A tyrosine, flanked by an arginine and a histidine, marked out the binding site on the β-strands of this YokE-like PH domain-containing protein from Paenisporosarcina. The binder was a 113-residue nanobody. Every structure and outcome here was computed, and none was checked by experiment.

Target sequence: MNKEQHAMIVYTEVERKIDFYYKLQKIATHHELTITSENVTTARTKFTLNQVLDVSYRPFSSEAGILYLHTNQGVFPFNIHSNPQTFIDTFRSFK

Starting nanobody: EVQLVESGGGVVQPGGSLRLSCVASRIIVSLRSMAWYRQTPGNQRDWLATIARFGDTFYADSVKGRFTVSRDNAKNTVYLQMNSLRPEDTALYYCRDYNYDYWGQGTLVTVSS

A model of the two together, with the target as the first chain:
């Protein structure tokens, strides 16, 4: 029933939680950033494809960096640890 | 829990300048993406500017060239320098960390005339 290509990339966020021993812990969690011909979906927000104006990438290394979604509601950063080329190419294919 | 306190608003004439401050607690602003928004009564919040990790900055077209976002890591503070202010810049201004769903009280900017 799906009529379009899609792509996914994993990103991380750091959360602060108090464990059973009453110690503050920093916990990294993994989330999915997905794109279809209709939507770009994050852990926090579902954007229509038209709301996403551009996707850009600032590398730190060959396999790590920050992917930016440029939207009409702001520029959102995503810490990624994989090559974003497929995600970016997929985004551009829908424009 | 994260607290963000905006300040520096006030009344200014068209063409004037103001610098807004956003002091953060329980987060380190240099390790986060921090953003400025503004809101007028009855309207949704408008995104204005973002300063991301490592210092990348991004601006809405409506303020590009007039507003500058920056930070002072020693004070754990994000700034919005607003120049060439216009009456349509009159609004309540907020800063935000994208990872936390917090809105402070904001700081009011009034550009009279």
């Amino acid at each position: 029933m799906n009529k379009e290509q899609h792509a996914m990339i994993v990103y991380t966020e750091v959360e602060r939680k108090i464990d059973f021993y009453y110690k503050l812990q920093k916990i990294a969690t993994h989330h999915e950033l997905t794109i279809t011909s209709e939507n770009v979906t994050t852990a926090r927000t579902k954007f229509t494809l038209n709301q996403v104006l551009d996707v850009s990438y600032r590398p730190f290394s060959s396999e790590a960096g920050i992917l930016y979604l440029h939207t009409n509601q702001g520029v959102f950063p995503f810490n990624i640890h994989s090559n974003p080329q497929t995600f970016i190419d997929t985004f551009r294919s829908f424009k | 829990e994260v607290q963000l306190v905006e300040s520096g608003g006030g009344v200014v004439q068209p063409g004037g300048s103001l610098r807004l401050s956003c002091v953060a607690s329980r987060i380190i602003v240099s390790l986060r993406s921090m953003a400025w928004y503004r809101q007028t009564p009855g309207n949704q919040r408008d995104w204005l500017a973002t300063i991301a990790r490592f210092g990348d900055t991004f601006y809405a077209d409506s303020v590009k060239g007039r507003f500058t976002v920056s930070r002072d890591n020693a004070k754990n503070t994000v700034y919005l320098q607003m120049n060439s202010l216009r009456p349509e810049d009159t609004a309540l201004y907020y800063c935000r960390d994208y990872n936390y769903d917090y809105w402070g009280q904001g700081t009011l900017v009034t550009v009279s005339s």

Numbering runs sequentially along each chain, with no antibody scheme. That tyrosine was the target's Tyr68, and the binder's CDR2 surrounded it: Ala52 and Phe58 lay against it, while Asp56 hydrogen-bonded to it and formed a salt bridge with target Arg58. Framework residues Tyr37 and Trp47 met the target's Gln73 to Val75 stretch, and CDR3 reached target Phe76, Pro77 and Arg44. Each trial edited the best design so far, the parent sequence.

The first trial combined R53H and D56N, and predicted binding was worse than that of the parent sequence. In CDR2, Arg53 had only grazed target Phe60 and Asn79, whereas Asp56 had engaged both Arg58 and Tyr68. The variant could not be placed reliably. A neutral asparagine cannot keep the salt bridge, which was a plausible cost, though the edits were not separated.

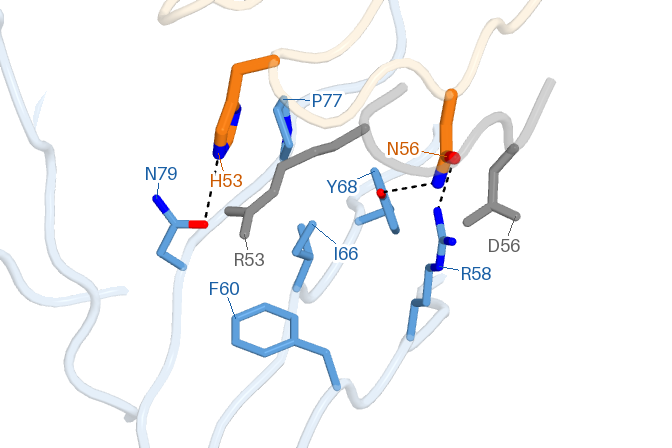
D56N and R53H near target Arg58, Phe60, Tyr68 and Asn79, with old side chains gray, new ones orange and target residues blue. Here and below, any dashes link polar atoms that lie close in one sampled model; a bond that most other predictions lack is treated as absent in the text.

The second trial, A52L with R96E, seemed to hurt predicted binding. Ala52 had sat against target Tyr68, while Arg96 in CDR3 had no consistent partner. No dependable pose emerged, so I could only suspect that leucine crowded the tyrosine or that the charge reversal unsettled CDR3.

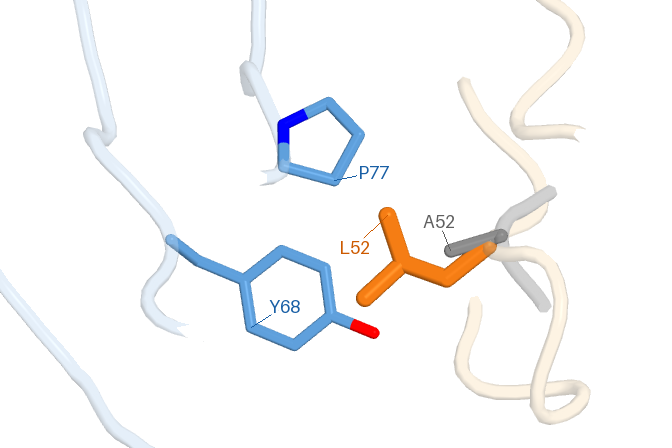
A52L, laid onto the earlier design's pose, beside target Tyr68 and Pro77.

With R53Q and N99L in the third trial, modelled affinity increased. Gln53 remained marginal, brushing target Ile66 and Asn79. In CDR3, Leu99 kept the backbone hydrogen bond to target Arg44 and added packing against Glu13, whose methylene groups offer a leucine some nonpolar surface. Binder Leu31 and Tyr100 also settled against target Arg16 and Glu15, respectively. The broader footprint probably helped, and both edits were carried forward.

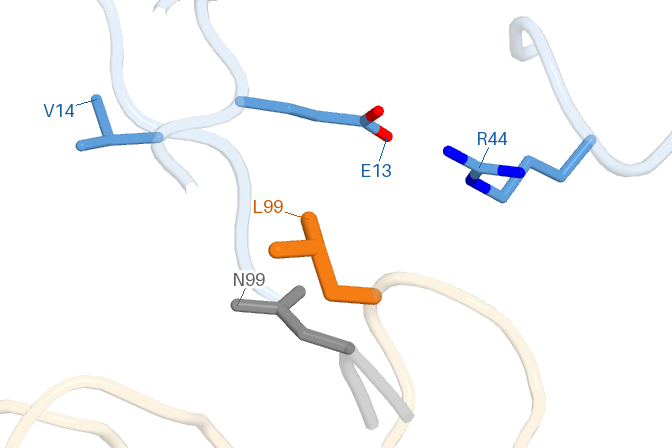
N99L with target Glu13, Val14 and Arg44.

Taken together, D56N and L99F in the fourth trial appeared to strongly disfavor predicted binding. The model found no convincing arrangement. Asparagine again removed the charge facing target Arg58, and phenylalanine put a rigid ring where Leu99 had fitted against target Glu13; either could have contributed.

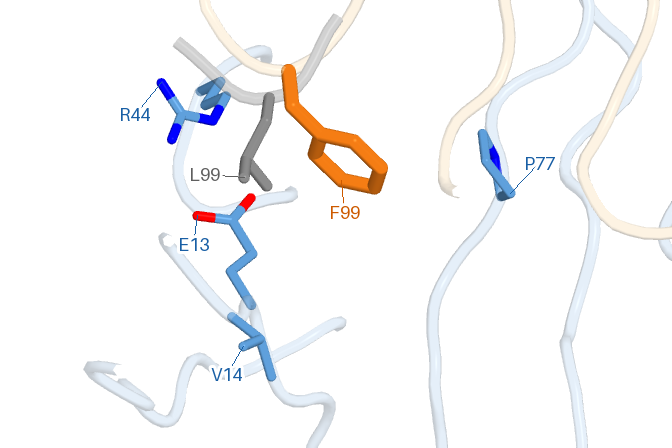
L99F among target Glu13, Val14, Arg44 and Pro77.

When the fifth trial made S33G and R96Q, computed binding stayed about level. Losing the CDR1 serine side chain loosened contact with target Pro77, and Gln96 gave up a faint touch on target Phe76. Binder Tyr100 also lost its packing on Glu15. New contacts may have compensated: binder Ile28 with target Arg16, Thr50 with the Val75 backbone, and Ala52 with Pro77. Neither edit was kept.

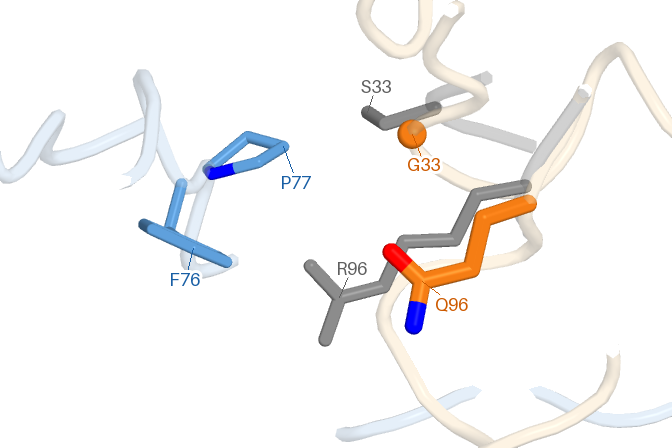
S33G and R96Q beside target Phe76 and Pro77.

The sixth trial, A52V with Y100E, seemed to diminish predicted affinity. Val52 still met target Tyr68, but binder Asp56 stopped packing against that ring. In CDR3, Tyr100 had hydrogen-bonded to target Glu15; Glu100 stayed alongside it, setting one negative charge near another. Both repulsion and crowding were reasonable suspects.

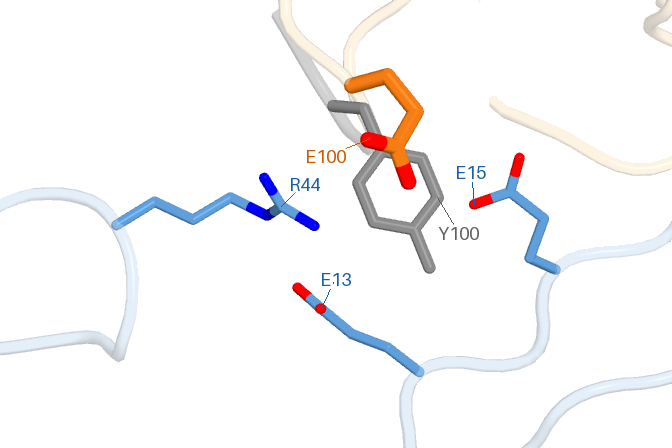
Y100E with target Glu13, Glu15 and Arg44.

After S33I and F54Y in the seventh trial, predicted binding was far worse than that of the parent sequence. Ser33 had rested on target Pro77, and Phe54 in CDR2 on the hydrophobic target pair Phe60 and Ile66. Isoleucine may have been too bulky, or the tyrosine hydroxyl costly to bury, but there was no trustworthy pose to tell.

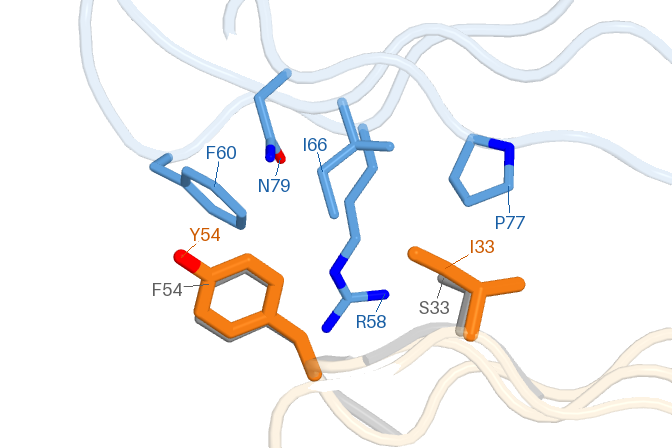
F54Y and S33I near target Phe60, Ile66 and Pro77.

The eighth trial, R32K with Y98Q, seemed to help binding in the model. In CDR3, Tyr98 had covered target Phe76 and Pro77. Gln98 kept the Phe76 contact and hydrogen-bonded to the target's Val75 backbone, as the tyrosine had in the starting design; an amide is well suited to exposed backbone on a strand. In CDR1, Lys32 lost the arginine's slight contact with target Glu15, and Leu31 stopped packing on target Arg16. The hydrogen bond offered a possible explanation, and the edits were kept as a pair.

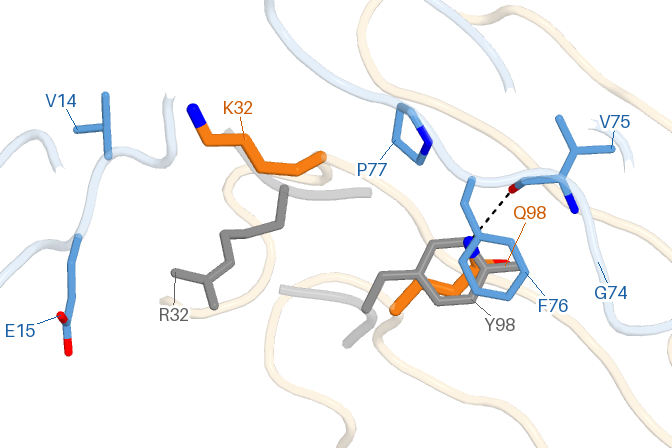
Y98Q and R32K with target Glu15, Val75, Phe76 and Pro77.

The ninth trial made I28S and K32R, and predicted affinity rose. Neither CDR1 position had held a steady contact in the parent sequence. Now Ser28 grazed target Arg16, and the restored Arg32 hydrogen-bonded to its backbone. Binder Leu31 returned to Arg16, while Gln53 gained packing on target Pro77 and a hydrogen bond to Asn79. I read this as the loop seating better, and both edits went forward.

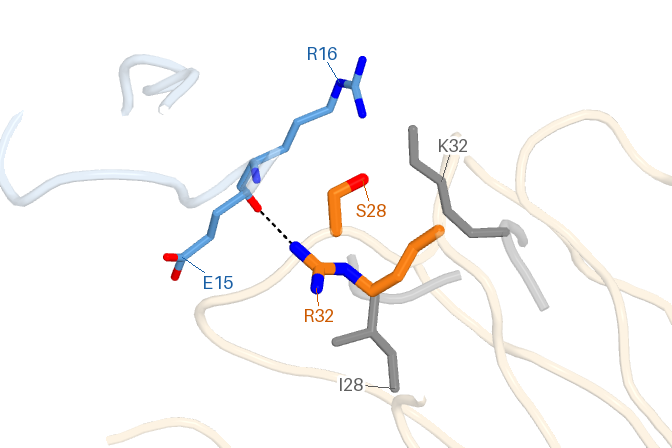
K32R and I28S beside target Glu15 and Arg16.

Taken on its own in the tenth trial, L31Y appeared to favor predicted binding. This CDR1 residue packed on target Arg16 and made a backbone hydrogen bond to it both before and after, so the contacts alone did not explain the gain. An aromatic ring can lie against a guanidinium group in a cation–π interaction, which might have been the advantage. Tyr31 joined the parent sequence.

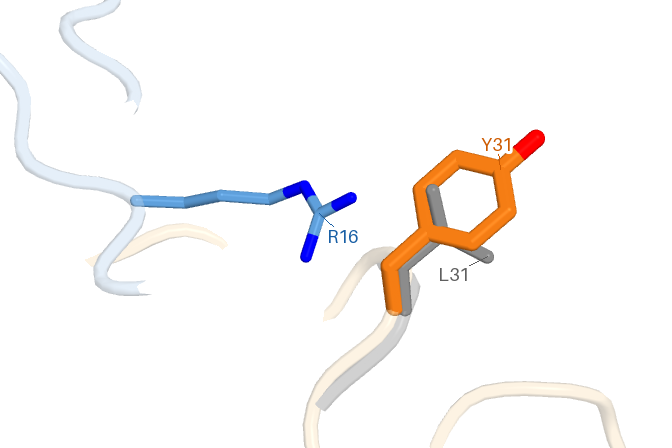
L31Y with target Arg16.

With A52L alone in the eleventh trial, computed binding went sharply down. Leu52 still touched target Tyr68 and now reached Val75, but binder Asp56 lost its hydrogen bond to Tyr68, Gln53 its bond to target Asn79, and Tyr31 its packing on target Arg16. The larger side chain apparently acted as a wedge, gaining contact locally while disturbing the fit across the interface.

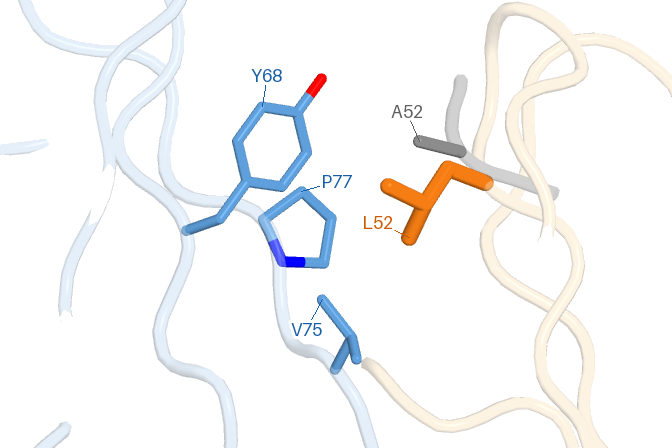
A52L among target Tyr68, Val75 and Pro77.

The twelfth trial, F54L with Y100I, seemed to weaken modelled affinity. Leu54 retained target Phe60 and Ile66 and also touched Arg58, but Ile100 lost both the hydrogen bond and the packing that tyrosine had made with target Glu15. Binder Arg32 picked up a salt bridge to Glu15, and Leu99 packed on target Arg44. These gains apparently did not make up for replacing the two aromatic rings.

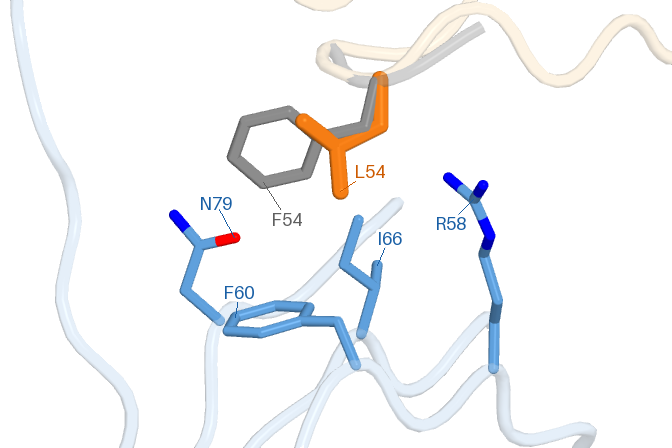
F54L with target Arg58, Phe60 and Ile66.

After T57K and Y100L in the thirteenth trial, predicted binding was better than that of the parent sequence. Position 57 in CDR2 made no lasting contact as either residue. Leu100 gave up the hydrogen bond to target Glu15 but, unlike isoleucine, stayed packed against it, and binder Arg96 came to rest on target Phe76. Leucine's shape may have suited the spot, though an indirect effect of the lysine was also possible. Both edits were retained.

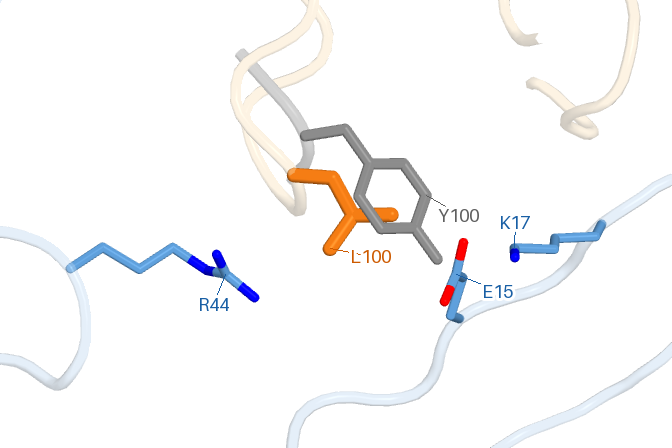
Y100L near target Glu15, Lys17 and Arg44.

The fourteenth trial, S33G with F58Y, seemed to hurt predicted binding badly. Binder Tyr58 covered the same target residues as the phenylalanine, Tyr68, His70 and Val75, while Gly33 scarcely reached Pro77. Binder Arg32 lost its bond to target Arg16, and Asp56 and Arg96 lost their packing on Tyr68 and Phe76. Glycine had been tolerated in the fifth trial, which cast suspicion on the added hydroxyl, although the surrounding sequence had been different then.

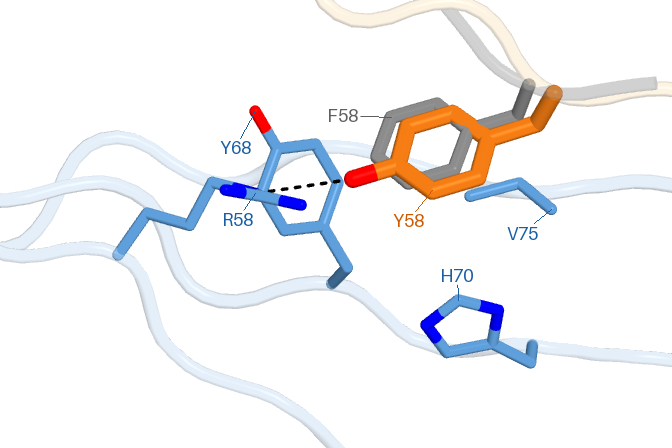
F58Y with target Arg58, Tyr68, His70 and Val75.

The fifteenth trial made D56E and F58R, and expected affinity fell steeply. The variant had no well-defined pose. Glutamate kept the charge but lengthened a side chain that had already reached both target Arg58 and Tyr68. Arginine at binder position 58 brought a charge to where a phenyl ring had covered target Tyr68, His70 and Val75. Either change could have spoiled the fit.

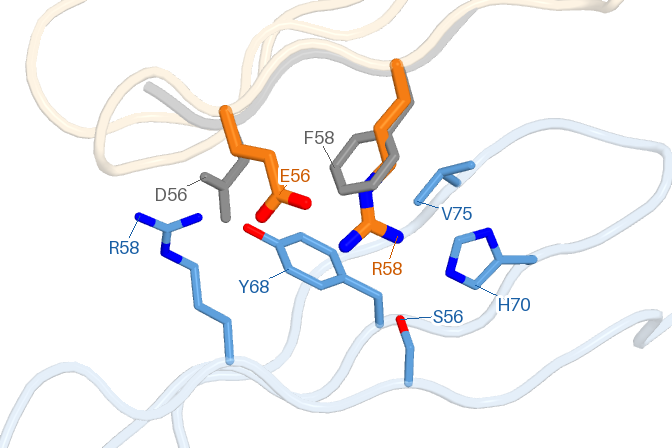
F58R and D56E, laid onto the earlier design's pose, with target Arg58, Tyr68, His70 and Val75.

Together, S28L and D56Y in the sixteenth trial appeared to weigh heavily against predicted binding. In the parent sequence, Ser28 by then paired backbone to backbone with target Arg16 and packed against it and Ile18. Leucine may have obstructed that close approach, while Tyr56 replaced the salt-bridging carboxylate with a large neutral ring. Without a reliable pose, both explanations remained conjecture.

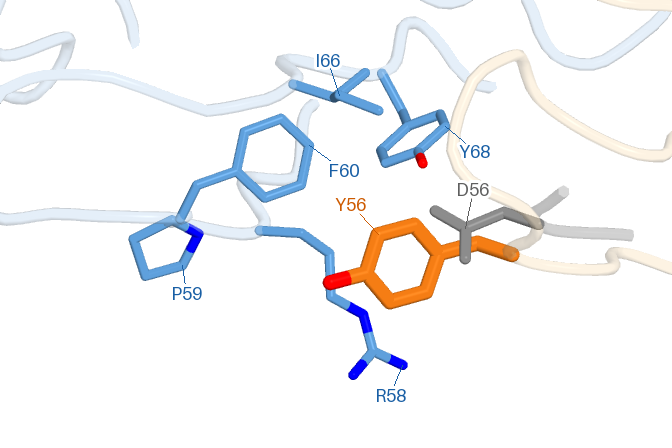
D56Y near target Arg58, Phe60, Ile66 and Tyr68.

When the seventeenth trial made Q98V and L99Y, computed binding went far down. Val98 still touched target Phe76 but had no polar side chain for the Val75 backbone. Tyr99 packed on target Arg44 and Pro77 and hydrogen-bonded to the Pro77 backbone, giving up the leucine's contacts with Glu13 and Glu15 and its backbone bond to Arg44. Binder Arg96 and Leu100 lost their packing too, suggesting that CDR3 had shifted as a whole.

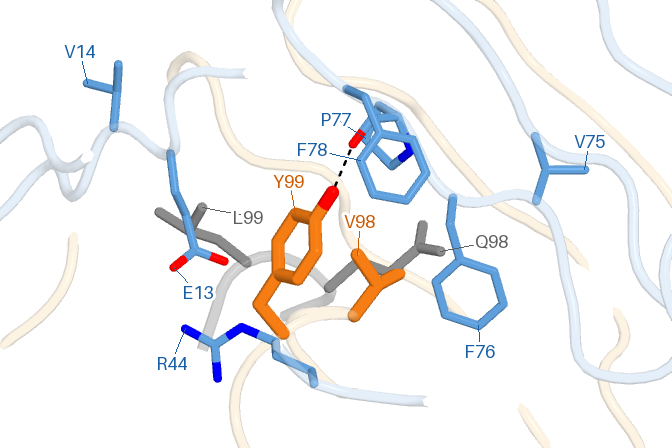
L99Y and Q98V with target Glu13, Arg44, Val75, Phe76 and Pro77.

The eighteenth trial, Y31L with L100D, seemed to diminish predicted affinity greatly. Leu31 only skimmed target Arg16, undoing an edit that had helped alone. Asp100 made no stable contact where leucine had lain on target Glu15, as one might expect of two acids. Binder Arg32 also lost its hydrogen bond to Arg16, and Arg96 and Leu99 their packing on target Phe76 and Glu15.

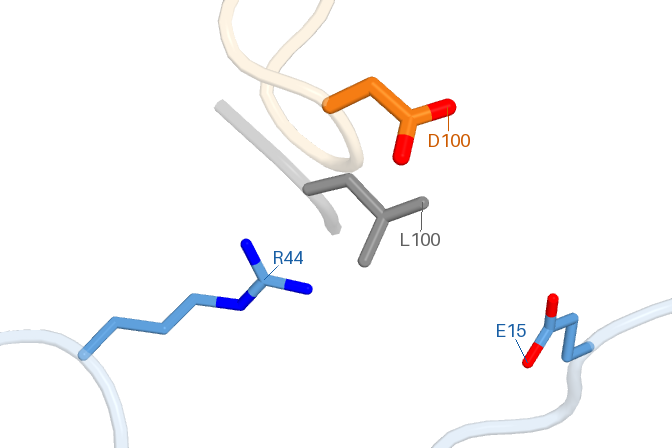
L100D beside target Glu15 and Arg44.

After R32Y and Q98G in the nineteenth trial, modelled binding was much worse than that of the parent sequence. Tyr32 preserved the hydrogen bond to the target's Arg16 backbone, but Gly98 lost hold of both Val75 and Phe76. Binder Gln53 and Arg96 also came away from target Pro77 and Phe76. A missing side chain and a more flexible CDR3 were plausible causes, though Tyr32 could not be cleared.

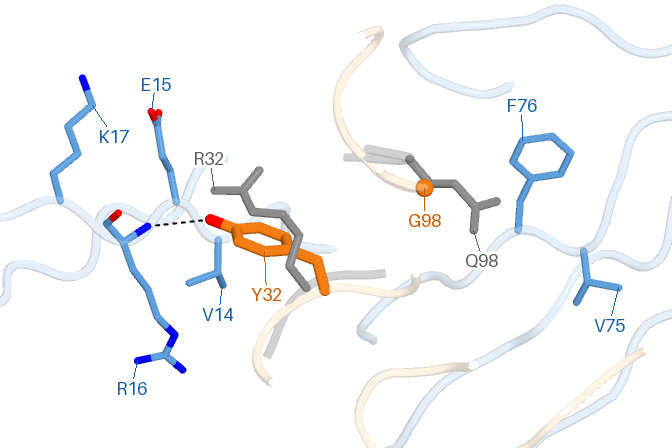
R32Y and Q98G with target Glu15, Arg16, Val75 and Phe76.

The best design overall came from the thirteenth trial and carried I28S, L31Y, R53Q, T57K, Y98Q, N99L and Y100L. It was predicted to bind far better than the starting nanobody, with a confidently modelled interface.

Final nanobody: EVQLVESGGGVVQPGGSLRLSCVASRISVSYRSMAWYRQTPGNQRDWLATIAQFGDKFYADSVKGRFTVSRDNAKNTVYLQMNSLRPEDTALYYCRDQLLDYWGQGTLVTVSS

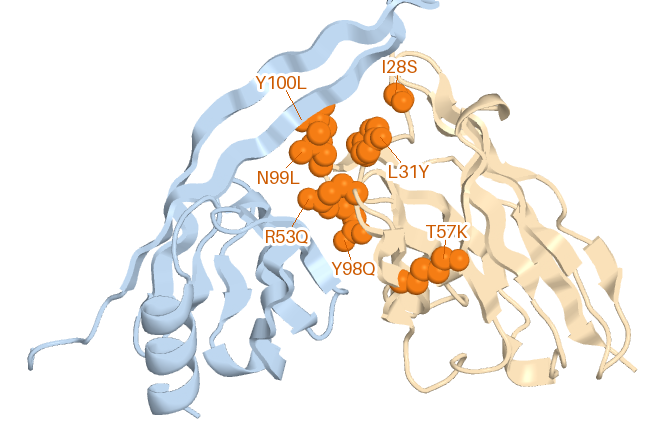
The whole final complex, with the target pale blue, the binder pale orange and side chains that differ from the start as orange spheres.

The predictions favored a binder that kept its CDR2 fit around target Tyr68: a small alanine at 52, an aspartate at 56 to pair with target Arg58, and phenylalanines at 54 and 58 for the neighboring hydrophobic surfaces. Ser33 and Gln53 supported this at target Pro77, as did framework Tyr37 and Trp47 near target Gln73. At target Arg16, they favored a CDR1 with a small residue at 28, tyrosine at 31 and a hydrogen-bonding arginine at 32. In CDR3, they favored glutamine at 98 for the target's Val75 backbone and leucines at 99 and 100 along Glu13 and Glu15.

The clearest thing to avoid was bulk at 52. With less certainty, because these edits came in pairs, the predictions also argued against replacing the binder's Asp56, Phe54 or Phe58, putting an aromatic ring at 99, removing the hydrogen-bonding group at 98, or placing an acid at 100 beside target Glu15.